The target is GrpE, the HSP-70 cofactor, from Alphaproteobacteria.

Target sequence: MIFVAGTMTMNPEIIDDFKAEVAAMVDKVRAEDGCLHYSLLVEDADKGLVNVLEKWRDDDALLVHFGQPWIMAFFEKFFPHMQDTTVKVFDISGERPLPGSE

Starting minibinder: NRVPSARDRAVQYVLDVAERQYRAEGIDTDLRVEIVRDDSDGPDGLVTYRVIVTVGGLSDSFDVTLKPDANAYDVVYLMVSINKVVERLRAANQ

Computed backbone of the complex, before any changes:
């Protein structure tokens, strides 16, 4: 399993359109094969700051997601407005309870 | 000869997956990559890749420059760029 996690900053003038398009597509993304969690949440609209947290079964599921025509169209629209991104893929070796709950 | 980096392997993996996806849709696609500038020892560690797209015997290419630590959105940008060329070459084959 993998996380896709980090932040991106975009031109604040487009943030409301970004939010609306994310809200319109999120259920469709979460229904994709291998999508375990998907969230692109605006933390600070005035700064254009967005938090990214996604969980996918594997790299293949993630790349199938990126290859969807409507996902590529979404990113093509917003790429010119993205200023700073730090979004990485993290390998997850497992899940466990909180420390001390052995 | 250059030893493939983790970045080189990630680029090739993206191309392999994209090629498989197009072929599964019945689009006769071949994707190749060449390194056209290797500044990996420079201050920013940049490498420029040339992606060569062939659809139905017609070919075109584009260049992409990547930092050493691949951003997930660099992958999406690569996928978007490949798709633009594939669609252009499909139209040209019609």
């Amino acid at each position: 399993m993998i996380f896709v996690a980090g932040t991106m900053t975009m031109n604040p003038e487009i943030i409301d359109d970004f939010k609306a398009e994310v809200a319109a597509m999120v259920d469709k993304v979460r229904a994709e094969d291998g999508c375990l969690h998907y969230s692109l949440l605006v933390e600070d609209a005035d700064k254009g700051l967005v938090n990214v947290l996604e969980k996918w079964r594997d790299d293949d599921a993630l790349l199938v997601h990126f290859g969807q025509p409507w996902i590529m169209a979404f990113f093509e629209k917003f790429f010119p407005h993205m200023q700073d991104t730090t979004v990485k893929v993290f390998d997850i070796s497992g899940e466990r309870p909180l420390p001390g709950s052995e | 000869n250059r030893v493939p980096s983790a970045r080189d392997r990630a680029v090739q993996y993206v191309l392999d997956v994209a090629e498989r996806q197009y072929r599964a849709e019945g689009i006769d696609t071949d994707l190749r990559v060449e390194i056209v500038r290797d500044d990996s020892d420079g201050p920013d560690g940049l490498v420029t890749y040339r992606v060569i797209v062939t659809v139905g015997g017609l070919s075109d290419s584009f260049d992409v420059t990547l930092k050493p630590d691949a951003n997930a959105y660099d992958v999406v940008y690569l996928m978007v760029s490949i798709n633009k060329v594939v669609e252009r070459l499909r139209a040209a084959n019609q």

Nothing here is measured: both the structures and the effects on binding are computed predictions.

The first mutant puts lysine in place of the binder's Tyr13 and methionine in place of Ala70. Tyr13 lies against target Asp59 and Leu63 and hydrogen-bonds to Asp60, while Ala70, in a loop, has no lasting contact. With both substitutions, the binder is predicted to hold the target far more firmly. Lys13 still touches target Leu63 and forms a salt bridge with Asp59, although hydrogen bonds to target Thr85 and Val87 disappear elsewhere. A positive charge plausibly suits this acidic spot, but neither substitution is tested alone. This becomes the current lead.

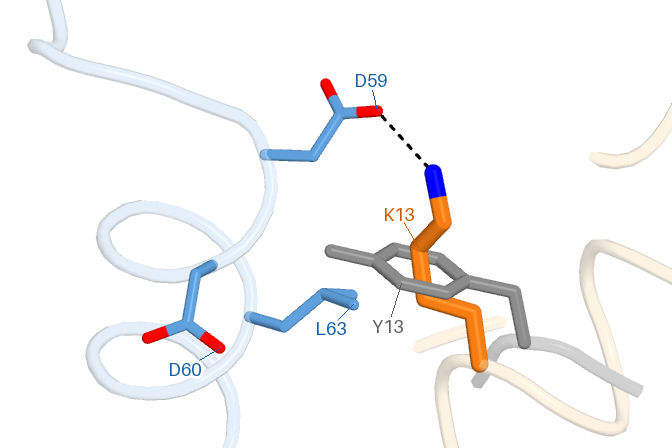
Lysine (orange) in place of binder Tyr13 (gray), with target Asp59, Asp60 and Leu63 in blue. The close-ups each come from a single predicted structure, whose polar contacts are dashed; the discussion ignores those that don't recur across predictions.

In the binder's second helix, leucine goes in place of Ala72, which touches target Phe66, and alanine in place of Lys84, which pairs with target Glu76. Compared with the current lead, this produces about equivalent predicted binding. Leu72 reaches target Met8, Phe66 and Val87, while Ala84 gives up the salt bridge. The effects may cancel, or both may be small. Neither substitution is kept.

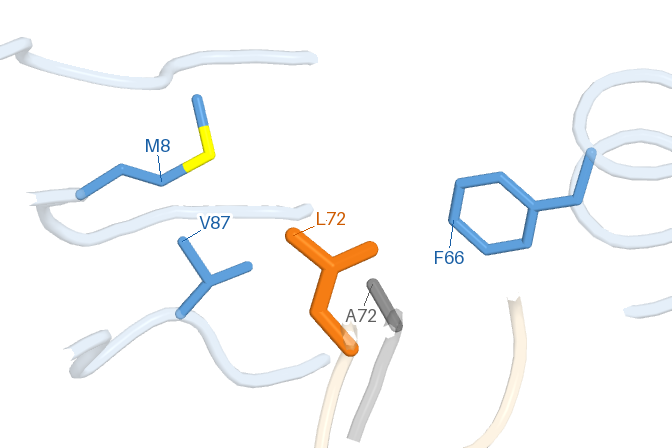
Leucine in place of binder Ala72, with target Met8, Phe66 and Val87.

The next mutant alters the first helix, with phenylalanine in place of Val14, which rests on target Leu63, and leucine in place of Arg20, the salt-bridge partner of target Asp60. Should the binder carry both, its affinity is expected to fall sharply. Phe14 reaches target Leu63, Phe66 and Met72, Leu20 finds no regular partner, and the binder shifts position. The bulky ring, the missing charge or both could be responsible.

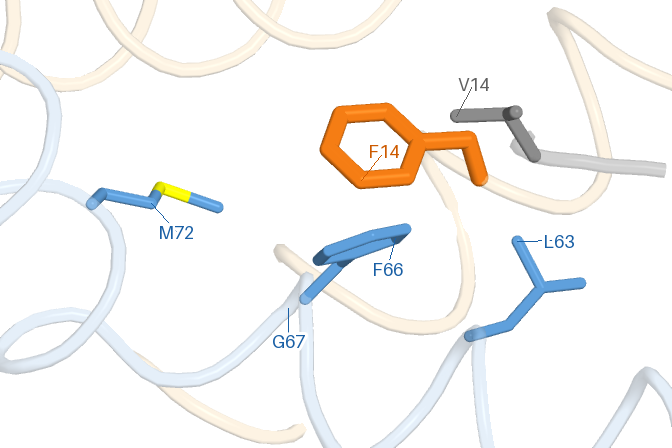
Phenylalanine in place of binder Val14, with target Leu63, Phe66, Gly67 and Met72.

Now take alanine in place of Met79, a second-helix residue that lies across target Leu63, Phe66, Gly67 and Met72. With this substitution, the modelled binder holds the target far less firmly. Ala79 only grazes target Phe66 and Met72. Methionine's long, flexible side chain probably fills a hydrophobic space that a methyl group leaves mostly empty.

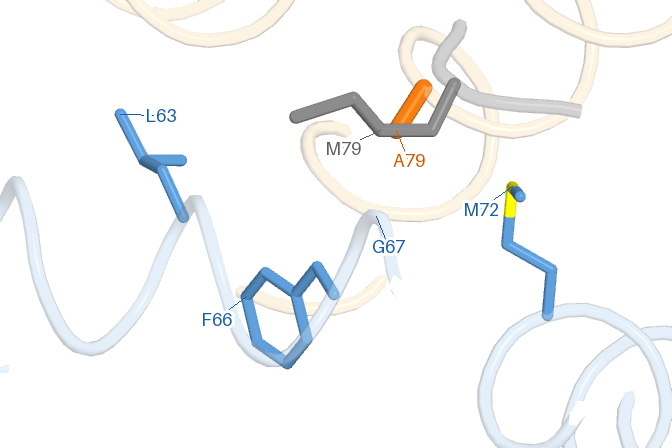
Alanine in place of binder Met79, with target Leu63, Phe66, Gly67 and Met72.

Another mutant has glutamate in place of Lys13, which meets target Asp59 and Leu63, and glutamine in place of Tyr73, which touches target Phe79 from the second helix. Relative to the current lead, the pair produces much looser predicted binding. The contacts with target Leu63 and Phe79 survive, but Glu13 puts a negative charge beside target Asp59. Repulsion is a likely cause, though losing the aromatic ring may also matter.

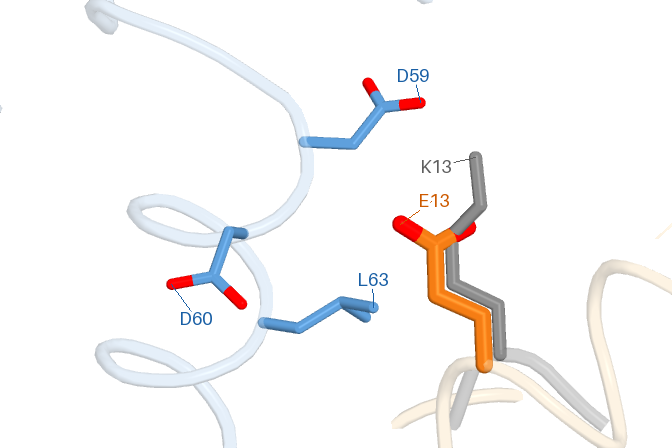
Glutamate in place of binder Lys13, with target Asp59, Asp60 and Leu63.

Next comes arginine in place of Gln21, a first-helix residue that leans on target Val64. Should the binder carry it, its computed affinity will fall. Arg21 leaves Val64 for target Gly67, touching it and hydrogen-bonding to its backbone. The new bond apparently does not make up for leaving that nonpolar surface.

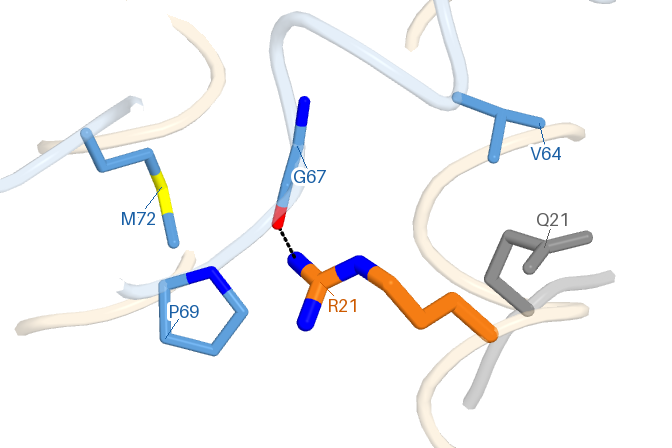
Arginine in place of binder Gln21, with target Val64, Gly67, Pro69 and Met72.

Serine in place of the same Gln21 is then combined with methionine in place of Val76, which sits among target Phe66, Phe75 and Phe79. With these, the binder is predicted to grip much less firmly. Ser21 also trades target Val64 for the Gly67 backbone, and Met76 loses target Phe66. Binder Tyr22 gains contact with target Pro69 and Met72, but Arg20 loses its salt bridge and Lys13 switches from target Asp59 to Asp60. Such scattered changes suggest that the pair disturbs how the helices sit.

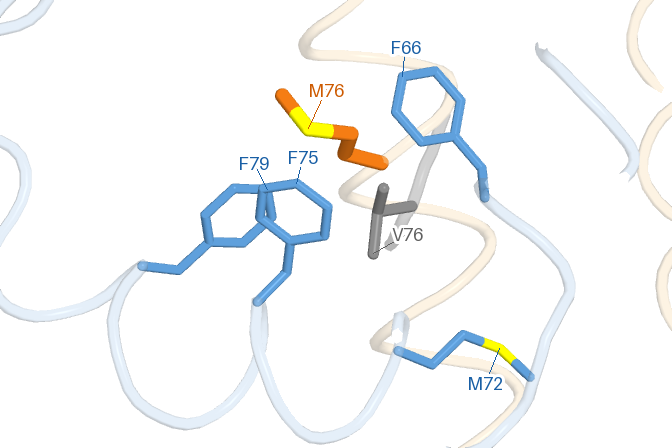
Methionine in place of binder Val76, with target Phe66, Met72, Phe75 and Phe79.

The following mutant has isoleucine in place of Arg20, the partner of target Asp60, and aspartate in place of Asn83, which touches target Met72 from the second helix. Against the current lead, it produces far looser modelled binding. Ile20 makes no lasting contact, Lys13 again moves to target Asp60, and Asp83 stays beside target Met72. Removing a positive charge and adding a negative one probably suits this acidic surface poorly, though the effects cannot be separated.

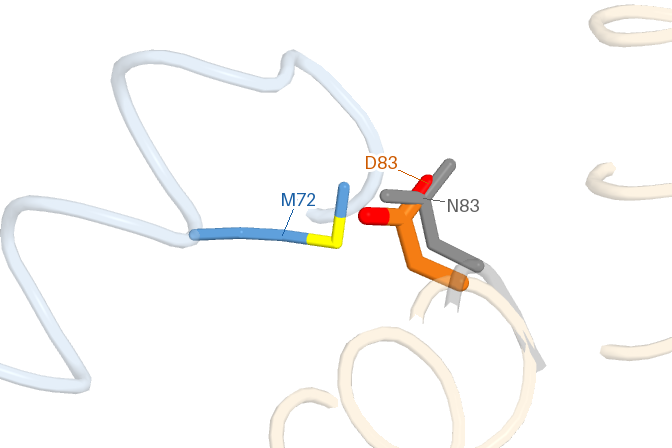
Aspartate in place of binder Asn83, with target Met72.

Consider leucine in place of Val14, the binder residue resting on target Leu63. Should the binder carry this substitution, its predicted affinity will drop steeply. The binder can no longer be placed reliably on the target, so there are no contacts to interpret. Taken with the phenylalanine mutant, this suggests little room for anything larger than valine.

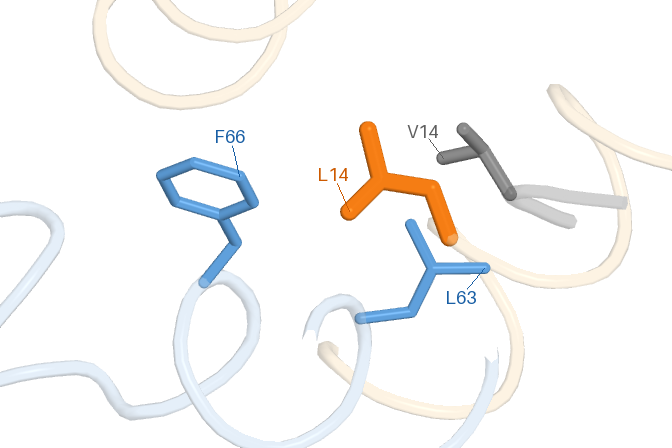
Leucine in place of binder Val14, with target Leu63 and Phe66.

Back in the second helix, isoleucine goes in place of Val76, amid the target's phenylalanines, and phenylalanine in place of Tyr77, which has no consistent contact in the current lead. With both, the binder is expected to hold the target less firmly. Ile76 keeps target Phe66 and Phe75 but loses Phe79, which the binder's Phe77 only brushes. Extra bulk at position 76 may fit poorly, although the lost hydroxyl at 77 could contribute.

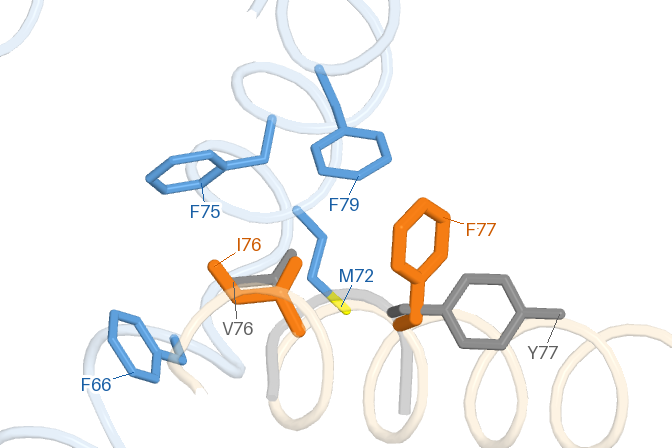
Isoleucine and phenylalanine in place of binder Val76 and Tyr77, with target Phe66, Met72, Phe75 and Phe79.

Histidine in place of Arg20 changes only the binder's partner for target Asp60. Compared with the current lead, it produces looser predicted binding. His20 has no stable contact, and Lys13 leaves target Asp59 for Asp60. Histidine is shorter and mostly neutral, so, as with leucine and isoleucine here, the lysine seems left to serve both aspartates and cannot.

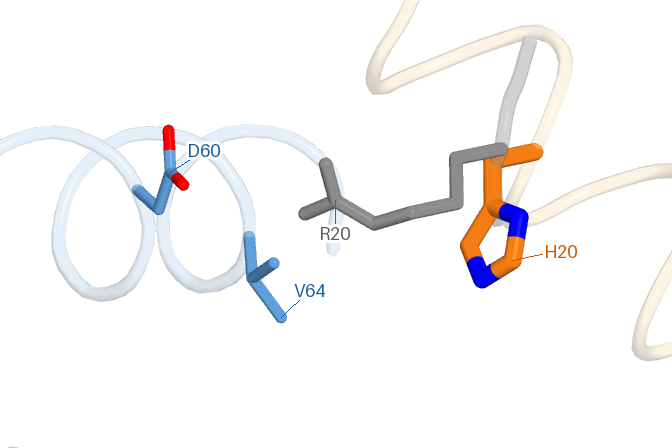
Histidine in place of binder Arg20, with target Asp60 and Val64.

The next mutant has methionine in place of Gln21, beside target Val64, and alanine in place of Val76, beside target Phe66, Phe75 and Phe79. Should the binder carry both, its computed affinity will rise. Met21 keeps target Val64, unlike arginine or serine, and extends to Gly67 and Gln68. Ala76 still touches target Phe66 and Phe75. Better nonpolar coverage at 21, less crowding at 76 or both could explain the gain. The pair joins the current lead.

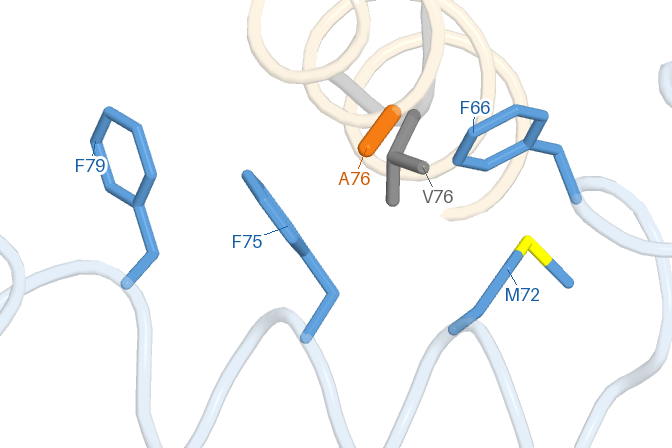
Alanine in place of binder Val76, with target Phe66, Met72, Phe75 and Phe79.

On that background comes alanine in place of Val75, a second-helix residue touching target Phe66. With it, the binder is predicted to hold the target more firmly. Ala75 retains the contact, binder Asp69 forms a salt bridge with target Lys88, and binder Ala72 regains its packing and backbone hydrogen bond with target Val87. Tyr73 meanwhile lets go of target Phe79, Met82 and Thr85. The smaller side chain may let the binder settle against the target's strand. This mutant becomes the current lead.

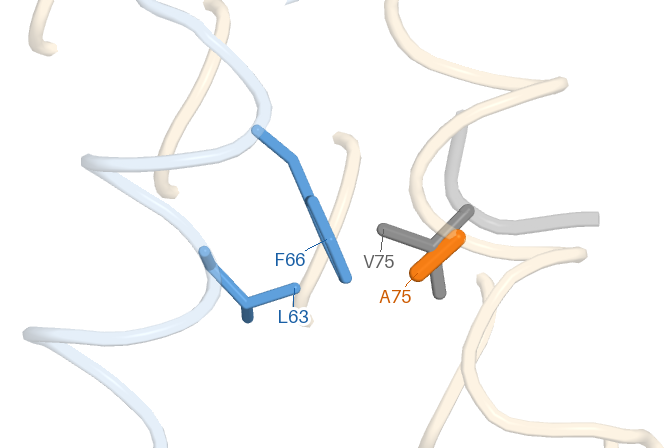
Alanine in place of binder Val75, with target Leu63 and Phe66.

Leucine then goes in place of Asn83, which lies against target Met72. Set against the current lead, this produces far looser computed binding. Leu83 still touches Met72, while binder Tyr73 loses a hydrogen bond to target Glu54. The local contacts do not explain so large a drop.

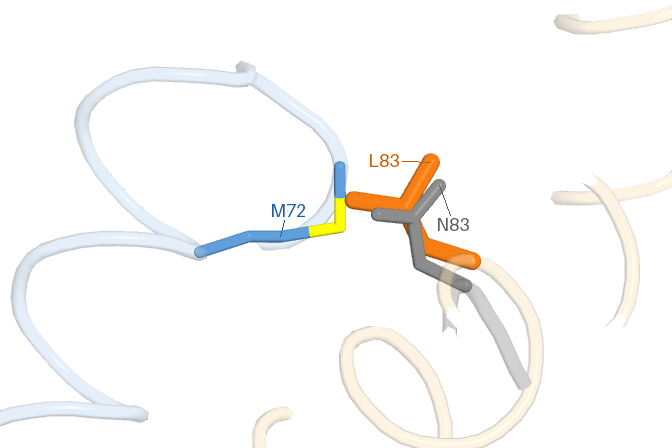
Leucine in place of binder Asn83, with target Met72.

Another mutant puts methionine in place of both Tyr73 and Val80. Tyr73 now nestles against target Met8, Phe66, Phe75 and Val87 and hydrogen-bonds to Glu54, while Val80 meets target Met72, Glu76 and Phe79. Should the binder carry both methionines, its affinity is predicted to fall sharply. Met73 moves to target Phe79, Met82 and Thr85, and Met80 trades target Phe79 for Phe75. Binder Ala72 also loses target Val87, and binder Met79 loses target Met72. Methionine offers neither tyrosine's ring nor its hydroxyl, a plausible cause, though position 80 may share the blame.

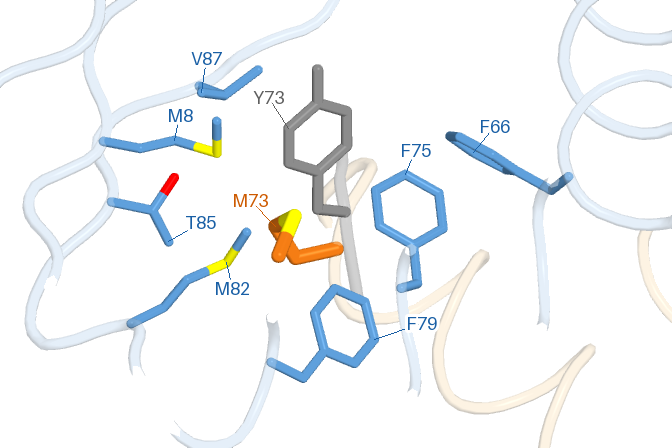
Methionine in place of binder Tyr73, with target Met8, Phe66, Phe75, Phe79, Met82, Thr85 and Val87.

Glutamate in place of Lys84 reverses the charge of the binder residue that pairs with target Glu76. With it, the modelled binder holds the target about as firmly as before. Glu84 sits near the like-charged Glu76 at no evident cost. Together with the earlier alanine, this suggests that the salt bridge contributes little. The substitution is not kept.

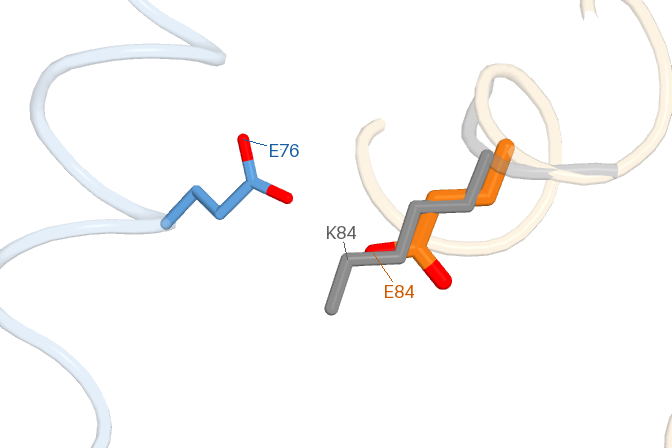
Glutamate in place of binder Lys84, with target Glu76.

The best design overall carries Lys13, Met21, Met70, Ala75 and Ala76. It has a confidently modelled interface and is predicted to bind far better than the start.

Its sequence: NRVPSARDRAVQKVLDVAERMYRAEGIDTDLRVEIVRDDSDGPDGLVTYRVIVTVGGLSDSFDVTLKPDMNAYDAAYLMVSINKVVERLRAANQ

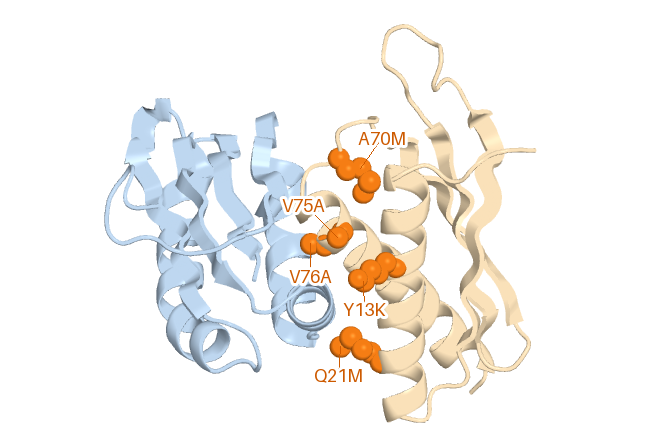
The final complex, with the target pale blue, the binder pale orange and side chains that differ from the start as orange spheres.

On the binder's first helix, the predictions favor positive charges, Lys13 and Arg20, facing target Asp59 and Asp60. Compact valines at 14 and 17 cover target Leu63, and position 21 appears to want a side chain, such as methionine, that stays on target Val64.

On the second helix, they favor a long hydrophobic Met79 across target Leu63, Phe66 and Met72, an aromatic Tyr73 that can hydrogen-bond to target Glu54, and the retention of Val80 and Asn83. Small residues at 75 and probably 76 suit the target's phenylalanines, and seem to let binder Asp69 and Ala72 engage the target's strand at Lys88 and Val87. Position 84 tolerates either charge.

The changes to avoid, on these predictions, are a negative charge at binder position 13, losing arginine at 20, extra bulk at 14 or 76, shortening Met79, and replacing Tyr73 or Asn83. The warnings for 13, 73 and 76 are less certain, because they rest on paired substitutions.